User: The target is the FabA/FabZ beta-hydroxyacyl-(acyl-carrier-protein) dehydratase from Desulfovibrionaceae: MDLRNHIENSATTLESRDGAYTRSFCFKPDFPGFDGHFPDNPILPGVVQVLLGELSSLIGLSAEYPNKKFTLESVTRCKFLRPVKPDETLCLKFTIKAKELKYITICSLTVNGETAASYQLIFSPKADL

The starting binder is an antibody Fv: VH: EVQLVQSGAEVKKPGSSVKVSCKASGGTFRRYVISWVRQAPGQGLEWMGAIYPRRGTTNYAQKFQGRVTITADESTSTAYMELSSLRSEDTAVYYCARGGLHSLAGGYWGQGTLVTVSS VL: NFMLTQPHSVSESPGKTVTISCTRSSGRLVLHGVQWYQQRPGSAPTTVIYEFINRFSGVPDRFSGSIDSSSNSASLTISGLKTEDEADYYCQSFDFSTYYYVFGGGTKLTVL

Predicted complex (target, then binder):
């Protein structure tokens, strides 16, 4: 089972405009992330919502810094503010801030303009050979 | 109401095998992730493995790889755990639990099955 | 693989507050989630908290969860302790690379 592949198959292309990145997701009821979470009340797990940000941030970082590779070091300021259900359009927005050796993506997830989650992801460049 | 009902207690000799059943009622069986967790007397909880009936896949904790087999029968809504080459340290209460991808927070545990391994 | 470390036991008087810690040895806890389970003697575990802070249905609001990313730990806090809270408490986390579940060693809560 490869949850990352299922996520990528449910996502739109990452777009960049005015210094911000956006990407949308729509998870159908059969998405593996809902398995057992919860019967008769499927809710997208918070850890999956953070994974959406990580995968998308890596795409954006690769586009802005094509000669660098990144490792996720930490997650900060993480809040979950409403449940995300199947068939809802989930919109991710993030910006990238570079600060010496740290790269920070400031992420929000919305459904119909309402914030479902917000968090910051902190990346470090991988060591080259 | 969702219930997980396990088979009764068993007494086994070292070197033998045990097969514990877990019958689910309520809800759609293939949407569940069924984990098996054991607890030796006076000890903590130990995850053994899980079956994902909808995906047709199993995953086993490294410690039990090669000795545990977890199966499911969708027609009877029943999961099974078989543990082979039993030793005295396998004496424990064995639980089935309904969970999801990353947690057992789905909320339903079987009543437990005591397996005693003794000469 | 990784370990989840909990204190072996904690005790406190009725009406007081207790906090039980759960520290993950490797990998970022926030990326893999934490659940808390209560087990009374002779019974199967029941869910108290899922995904760090969310109370499971029917759990009193005097139970709360928190996470501290800087120390890579989670905590279960029980305020207004009642004698019925006397139980074993387990944290559990997941590894998205192996799809393994890992339990902490458990904490025995005594309410004196």
């Amino acid at each position: 089972m490869d949850l990352r592949n299922h996520i990528e198959n449910s996502a739109t292309t990452l777009e960049s405009r005015d210094g911000a990145y956006t990407r949308s997701f729509c998870f159908k009821p059969d998405f593996p992330g809902f398995d057992g979470h919860f019967p008769d009340n499927p809710i997208l797990p918070g850890v999956v919502q953070v994974l959406l940000g990580e995968l998308s941030s890596l795409i954006g970082l690769s586009a802005e810094y094509p000669n660098k590779k990144f490792t996720l070091e930490s997650v900060t300021r993480c809040k979950f503010l409403r449940p995300v259900k199947p068939d809802e359009t989930l919109c991710l927005k993030f910006t990238i801030k570079a600060k010496e050796l740290k790269y920070i993506t400031i992420c929000s997830l919305t459904v119909n303009g309402e914030t479902a989650a917000s968090y910051q992801l902190i990346f470090s460049p991988k060591a080259d050979l | 109401e969702v219930q997980l009902v396990q088979s009764g207690a068993e007494v086994k000799k070292p070197g033998s095998s045990v097969k514990v059943s877990c019958k689910a009622s309520g809800g759609t069986f293939r949407r569940y992730v069924i984990s098996w967790v054991r607890q030796a007397p006076g000890q903590g909880l130990e995850w053994m493995g899980a079956i994902y009936p909808r995906r047709g896949t199993t995953n086993y904790a490294q410690k039990f790889q090669g000795r545990v087999t977890i199966t499911a029968d969708e027609s009877t809504s029943t999961a099974y755990m078989e543990l082979s080459s039993l030793r005295s340290e396998d004496t424990a209460v064995y639980y089935c639990a309904r969970g999801g991808l990353h947690s057992l927070a789905g909320g339903y545990w079987g009543q437990g099955t005591l397996v005693t391994v003794s000469s | 693989n990784f370990m989840l470390t909990q204190p072996h036991s904690v005790s406190e008087s009725p009406g007081k507050t207790v906090t039980i810690s759960c520290t993950r040895s490797s990998g970022r806890l926030v990326l893999h989630g934490v659940q808390w389970y209560q087990q009374r003697p002779g019974s199967a575990p029941t869910t108290v908290i899922y995904e760090f802070i969310n109370r499971f249905s029917g759990v009193p609001d005097r139970f709360s969860g928190s996470i501290d990313s800087s120390s890579n730990s989670a905590s279960l806090t029980i305020s207004g302790l009642k004698t019925e809270d006397e139980a074993d408490y387990y944290c559990q986390s997941f590894d998205f690379s192996t799809y393994y579940y890992v339990f902490g060693g458990g904490t025995k809560l005594t309410v004196l």

Where do they meet?

Expert: The heavy chain covers the target's loop region from D30 to P39, the light chain reaches the strand from L72 to V75, and both touch P45 and V47. Binder residues carry H: or L:, target residues have no prefix, and numbering is sequential along each chain. All structures and binding effects here are computed and would need experiments to confirm them.

User: What does H:G100R + L:F52L do?

Expert: H:G100 in CDR-H3 grazes D35 and G36, while L:F52 in CDR-L2 rests against V47. The pair is computed to be unfavorable, so the start remains the running best. No reliable pose emerges, and neither mutation can be blamed alone.

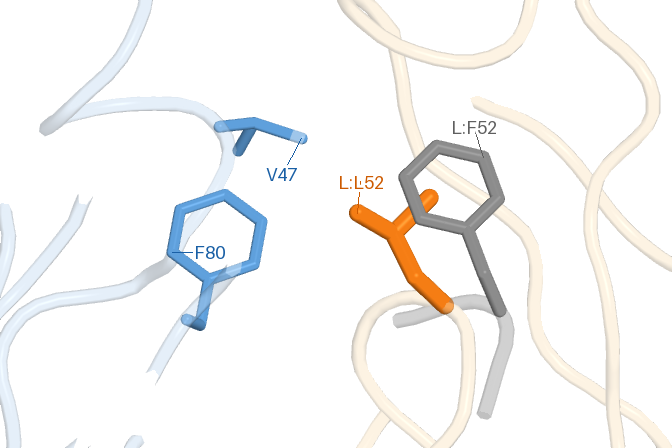
L:F52L is overlaid on the earlier pose near V47 and F80, with the old side chain gray, the new one orange and target residues blue. Here and below, any dashes link polar atoms that lie close in one sampled model; the text follows the consensus of the predictions, so the two can differ.

User: And L:R28D + L:H32N?

Expert: Both lie in CDR-L1, where L:R28 touches E73 and hydrogen-bonds to its backbone, and L:H32 brushes V47. This variant is computed to be favorable and becomes the running best. L:D28 bonds to the V75 backbone instead, while L:N32 stays marginal. Elsewhere, H:R31 and H:Y32 engage G36 and H:Y52 bonds to D35, as H:R55 releases D30, P32 and D35. The Fv may settle better overall, but the mutations' contributions cannot be separated.

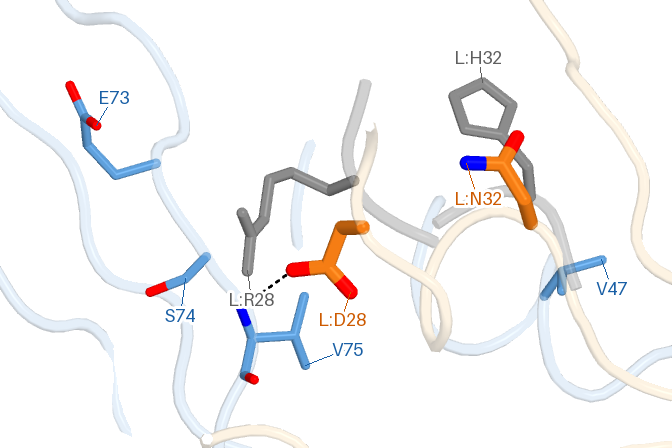
L:R28D + L:H32N is shown with V47, E73, S74 and V75.

User: What about H:G99M?

Expert: This CDR-H3 glycine only skims G36. Methionine is computed to be strongly unfavorable against the running best. The complex cannot be modelled with confidence; perhaps the loop has no room for a long side chain here.

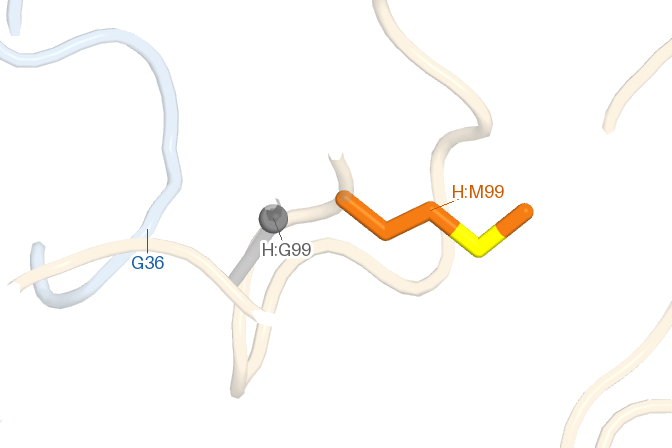
H:G99M is shown beside G36.

User: How does L:V30P fare?

Expert: L:V30 in CDR-L1 sits against V75 and C78. The mutation is computed to be unfavorable. Its contacts are uncertain, but proline restricts the backbone and removes an amide hydrogen, which could distort the loop facing the target strand.

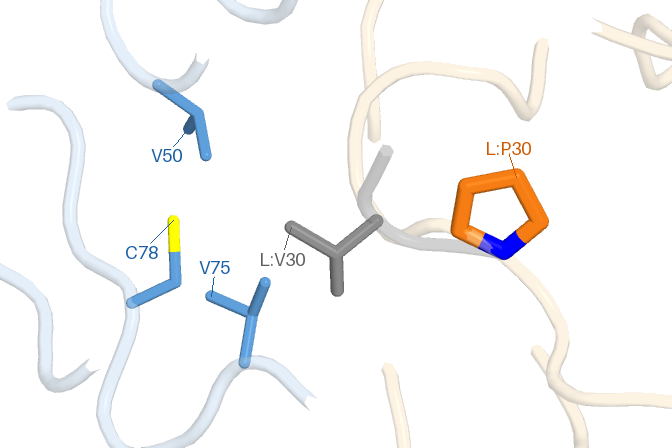
L:V30P is overlaid on the earlier pose near V50, V75 and C78.

User: What happens with H:G99Y?

Expert: Tyrosine replaces the glycine next to G36 and is computed to be strongly unfavorable. No dependable pose results. An aromatic ring may crowd the loop or the target's backbone.

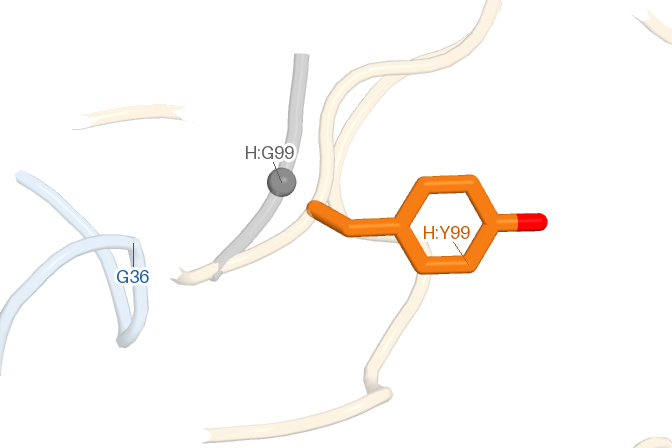
H:G99Y appears with G36.

User: And H:G99Q?

Expert: Glutamine puts a polar group at the same light contact with G36. It too is computed to be strongly unfavorable, with no clear placement. Since aliphatic, aromatic and polar replacements all fare badly, glycine's small size or backbone freedom probably matters.

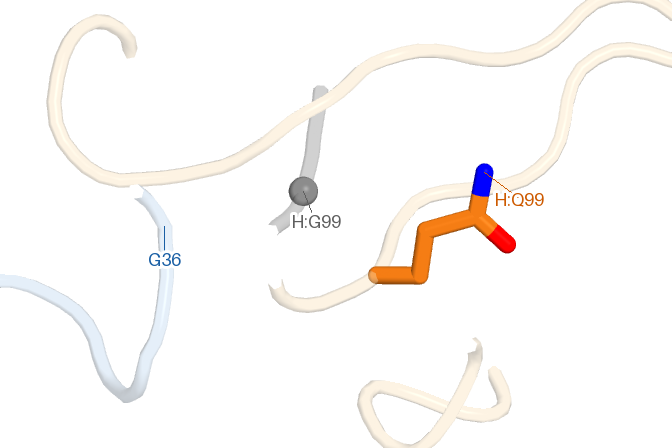
H:G99Q is drawn next to G36.

User: What does H:H102Y do?

Expert: H:H102 in CDR-H3 lies against P45 and V47. Tyrosine is computed to be unfavorable. The geometry is unresolved, though the longer side chain may fit this patch less well.

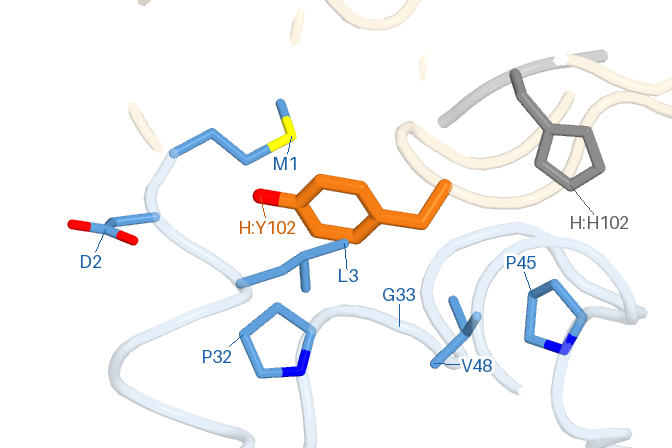
H:H102Y is overlaid on the earlier pose among target residues including L3, P32, P45 and V48.

User: And H:H102W?

Expert: Tryptophan replaces that same histidine against P45 and V47, and is computed to be unfavorable. It keeps both contacts and adds L3, G33 and V48, but H:L101 loses L3 and H:R55 loses M1. The larger ring may displace its neighbors, so touching more of the target need not improve the whole interface.

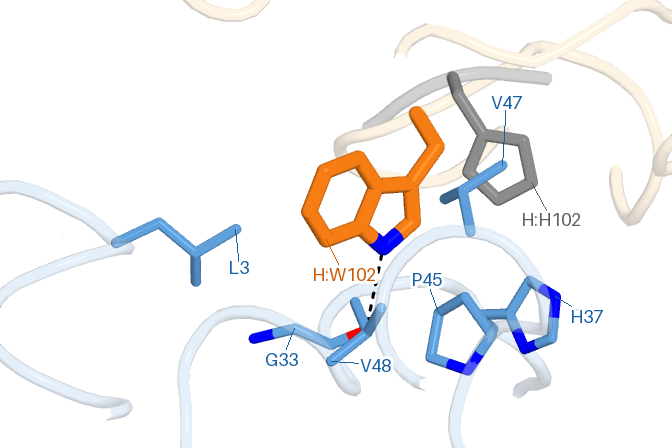
H:H102W is shown with L3, G33, H37, P45, V47 and V48.

User: How about H:R55H + L:F96Y?

Expert: In the running best, H:R55 in CDR-H2 touches M1, and L:F96 in CDR-L3 touches V47. Together the mutations are computed to be unfavorable. Without a trustworthy pose or separate variants, the cause stays open.

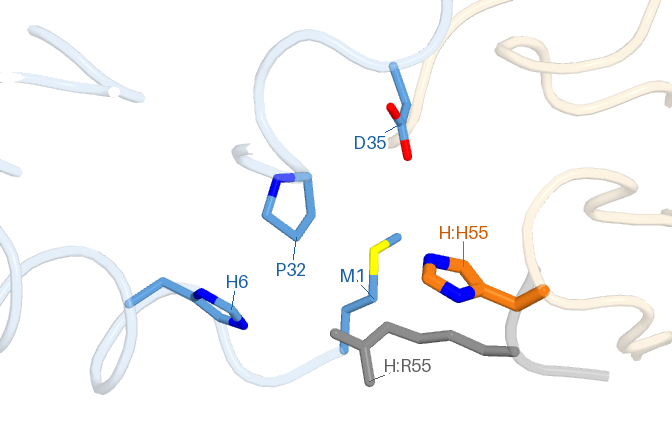
H:R55H appears with M1, H6, P32 and D35.

User: What about H:A105F?

Expert: This CDR-H3 alanine has no consistent contact with the target. Phenylalanine is computed to be strongly unfavorable and leaves the pose uncertain. Lost contacts cannot explain that; the added bulk may disturb the loop's shape.

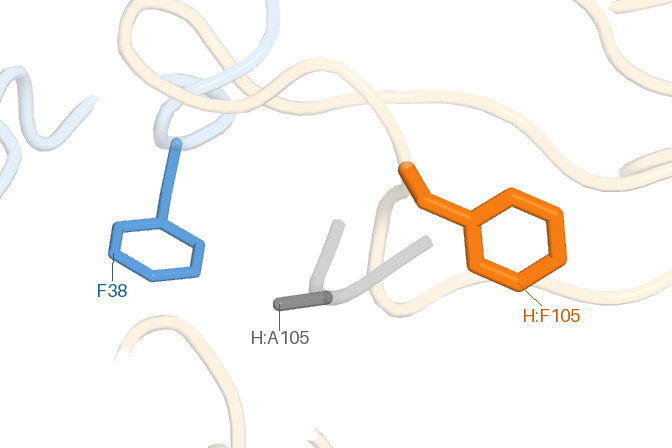
H:A105F is overlaid on the earlier pose near F38.

User: How does L:E51Y fare?

Expert: L:E51 in CDR-L2 lies against P45 and hydrogen-bonds to the G46 backbone. The mutation is computed to be strongly unfavorable, and no convincing complex emerges. A carboxylate suits exposed backbone amides at the start of a helix, an arrangement tyrosine probably cannot reproduce.

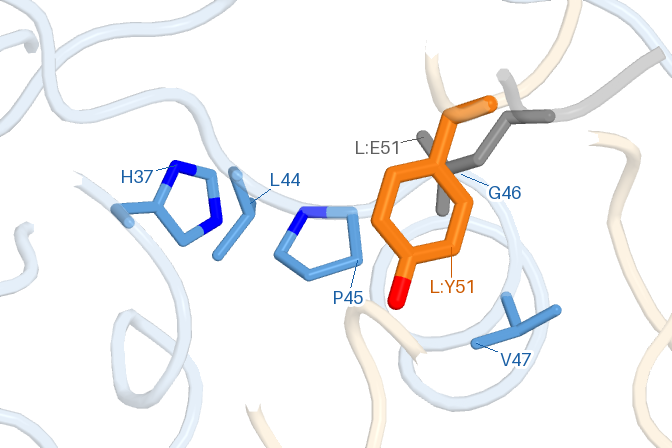
L:E51Y is shown with H37, L44, P45, G46 and V47.

User: What happens with H:G100P?

Expert: H:G100 makes only glancing contact with D35 and G36. Proline is computed to be unfavorable. Its placement is unclear, but its ring may force an unsuitable backbone shape on CDR-H3.

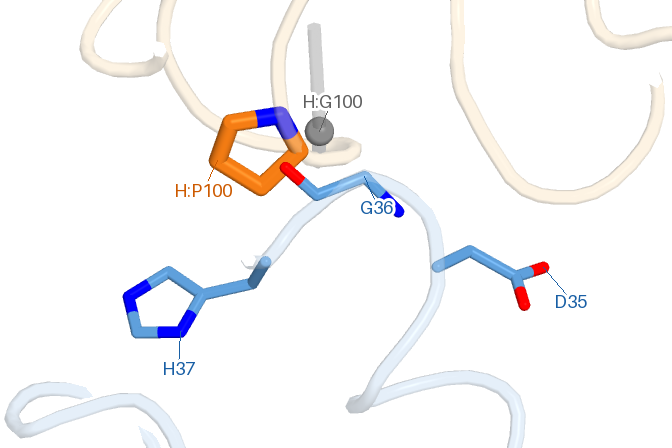
H:G100P is drawn with D35, G36 and H37.

User: And H:G100S?

Expert: Serine replaces the same glycine near D35 and G36. It is computed to be favorable and joins L:R28D + L:H32N in the running best. H:S100 fits against G36 and H37. H:R31 gains P39 and H:R55 regains D30 and P32, while H:Y52 loses D35 and H:R54 loses its bond to the D30 backbone. A small side chain plausibly fills space here without proline's rigidity.

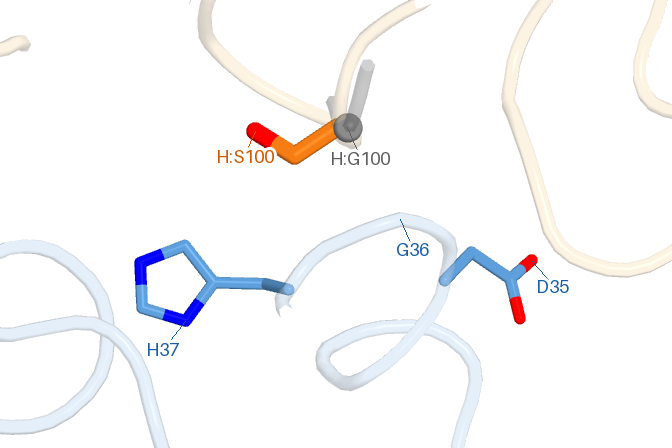
H:G100S is drawn with D35, G36 and H37.

User: What does L:L31K do?

Expert: In the running best, this CDR-L1 leucine touches the target's V50 and L51. Lysine is computed to be strongly favorable and is carried forward. It forms a salt bridge with E54, and L:E51 now hydrogen-bonds to the backbone of both G46 and V47. H:L101 loses its backbone bond to D35, L:F52 leaves V47, and L:F96 leaves L3. The charge pair and better anchoring of L:E51 likely outweigh those losses.

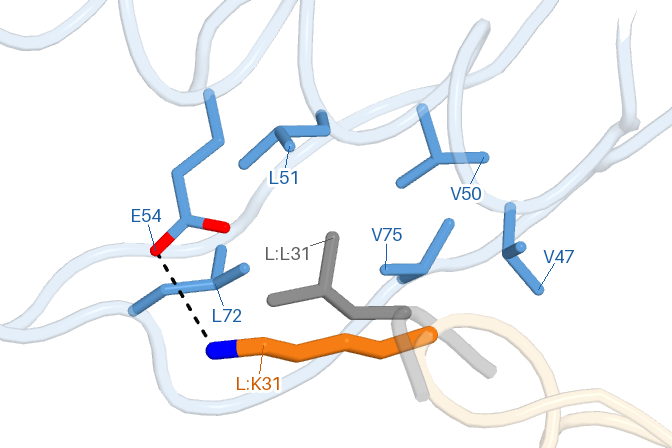
L:L31K is shown with V47, V50, L51, E54, L72 and V75.

User: How about H:R31Y + H:A105L?

Expert: H:R31 in CDR-H1 now touches D30, forms a salt bridge with D35, and hydrogen-bonds to the backbones of P29, F31 and G36. H:A105 just brushes F38. The variant is computed to be strongly unfavorable, with no reliable pose. Losing arginine's polar network could be costly, but so could enlarging H:A105, as the phenylalanine variant suggests.

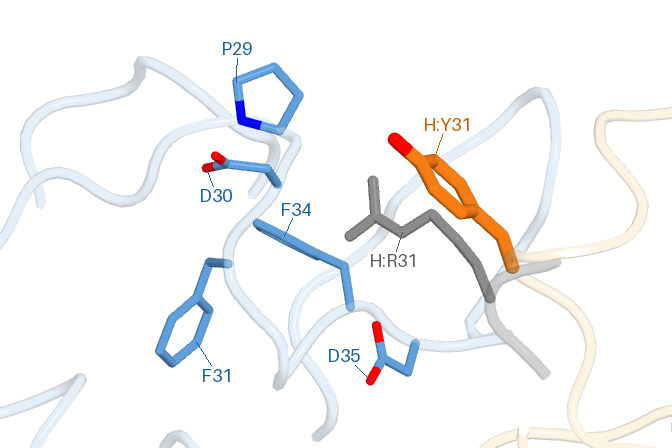
H:R31Y appears with P29, D30, F31, F34 and D35.

User: And H:Y52Q?

Expert: In the running best, H:Y52 in CDR-H2 touches M1 and is again hydrogen-bonded to D35. Glutamine is computed to be about neutral, and tyrosine stays. H:Q52 scarcely reaches D35, while L:Y99 gains a bond to the backbone of the target's L3. That bond may compensate, or the tyrosine's contacts may contribute little.

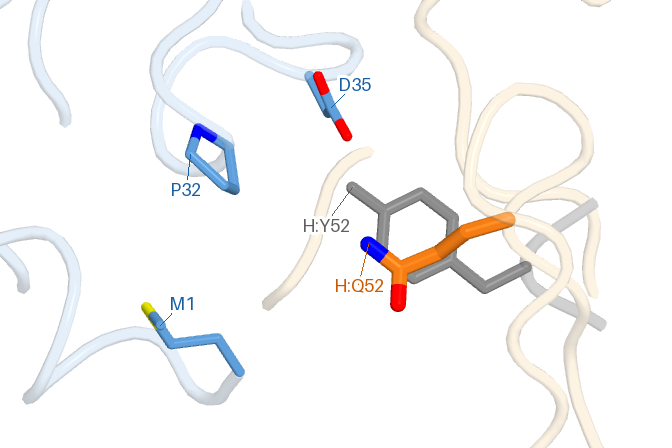
H:Y52Q is shown with M1, P32 and D35.

User: Which design is best overall?

Expert: The variant carrying L:R28D + L:H32N + H:G100S + L:L31K is computed to be strongly favorable relative to the start, and its interface is confidently modelled. Its sequence is: VH: EVQLVQSGAEVKKPGSSVKVSCKASGGTFRRYVISWVRQAPGQGLEWMGAIYPRRGTTNYAQKFQGRVTITADESTSTAYMELSSLRSEDTAVYYCARGSLHSLAGGYWGQGTLVTVSS VL: NFMLTQPHSVSESPGKTVTISCTRSSGDLVKNGVQWYQQRPGSAPTTVIYEFINRFSGVPDRFSGSIDSSSNSASLTISGLKTEDEADYYCQSFDFSTYYYVFGGGTKLTVL

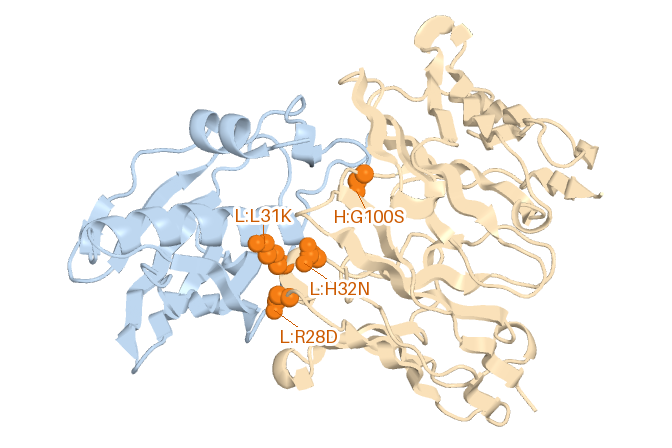
The final complex shows the target in pale blue and the binder in pale orange, with side chains that differ from the start as orange spheres.

User: What does this target want from a binder?

Expert: The predictions favor positive side chains facing its acidic residues: L:K31 at E54, the clearest single gain, and H:R31 and H:R54 at D35, which rest mainly on modelled contacts. They also favor carboxylates that meet its backbone, with L:E51 at G46 and V47 and, less certainly, L:D28 at V75.

Around these, the preferred packing comes from L:V30 against V75 and C78, H:H102 against P45 and V47, and a small serine at H:S100 against G36 and H37. H:Y52 appears more tolerant, accepting glutamine.

The predictions argue against bulk at H:G99 or H:A105, larger rings at H:H102, tyrosine at L:E51, and proline at L:V30 or H:S100. Overall, they favor compact side chains at those CDR-H3 positions, flanked by well-matched charges and hydrogen bonds to the target's backbone.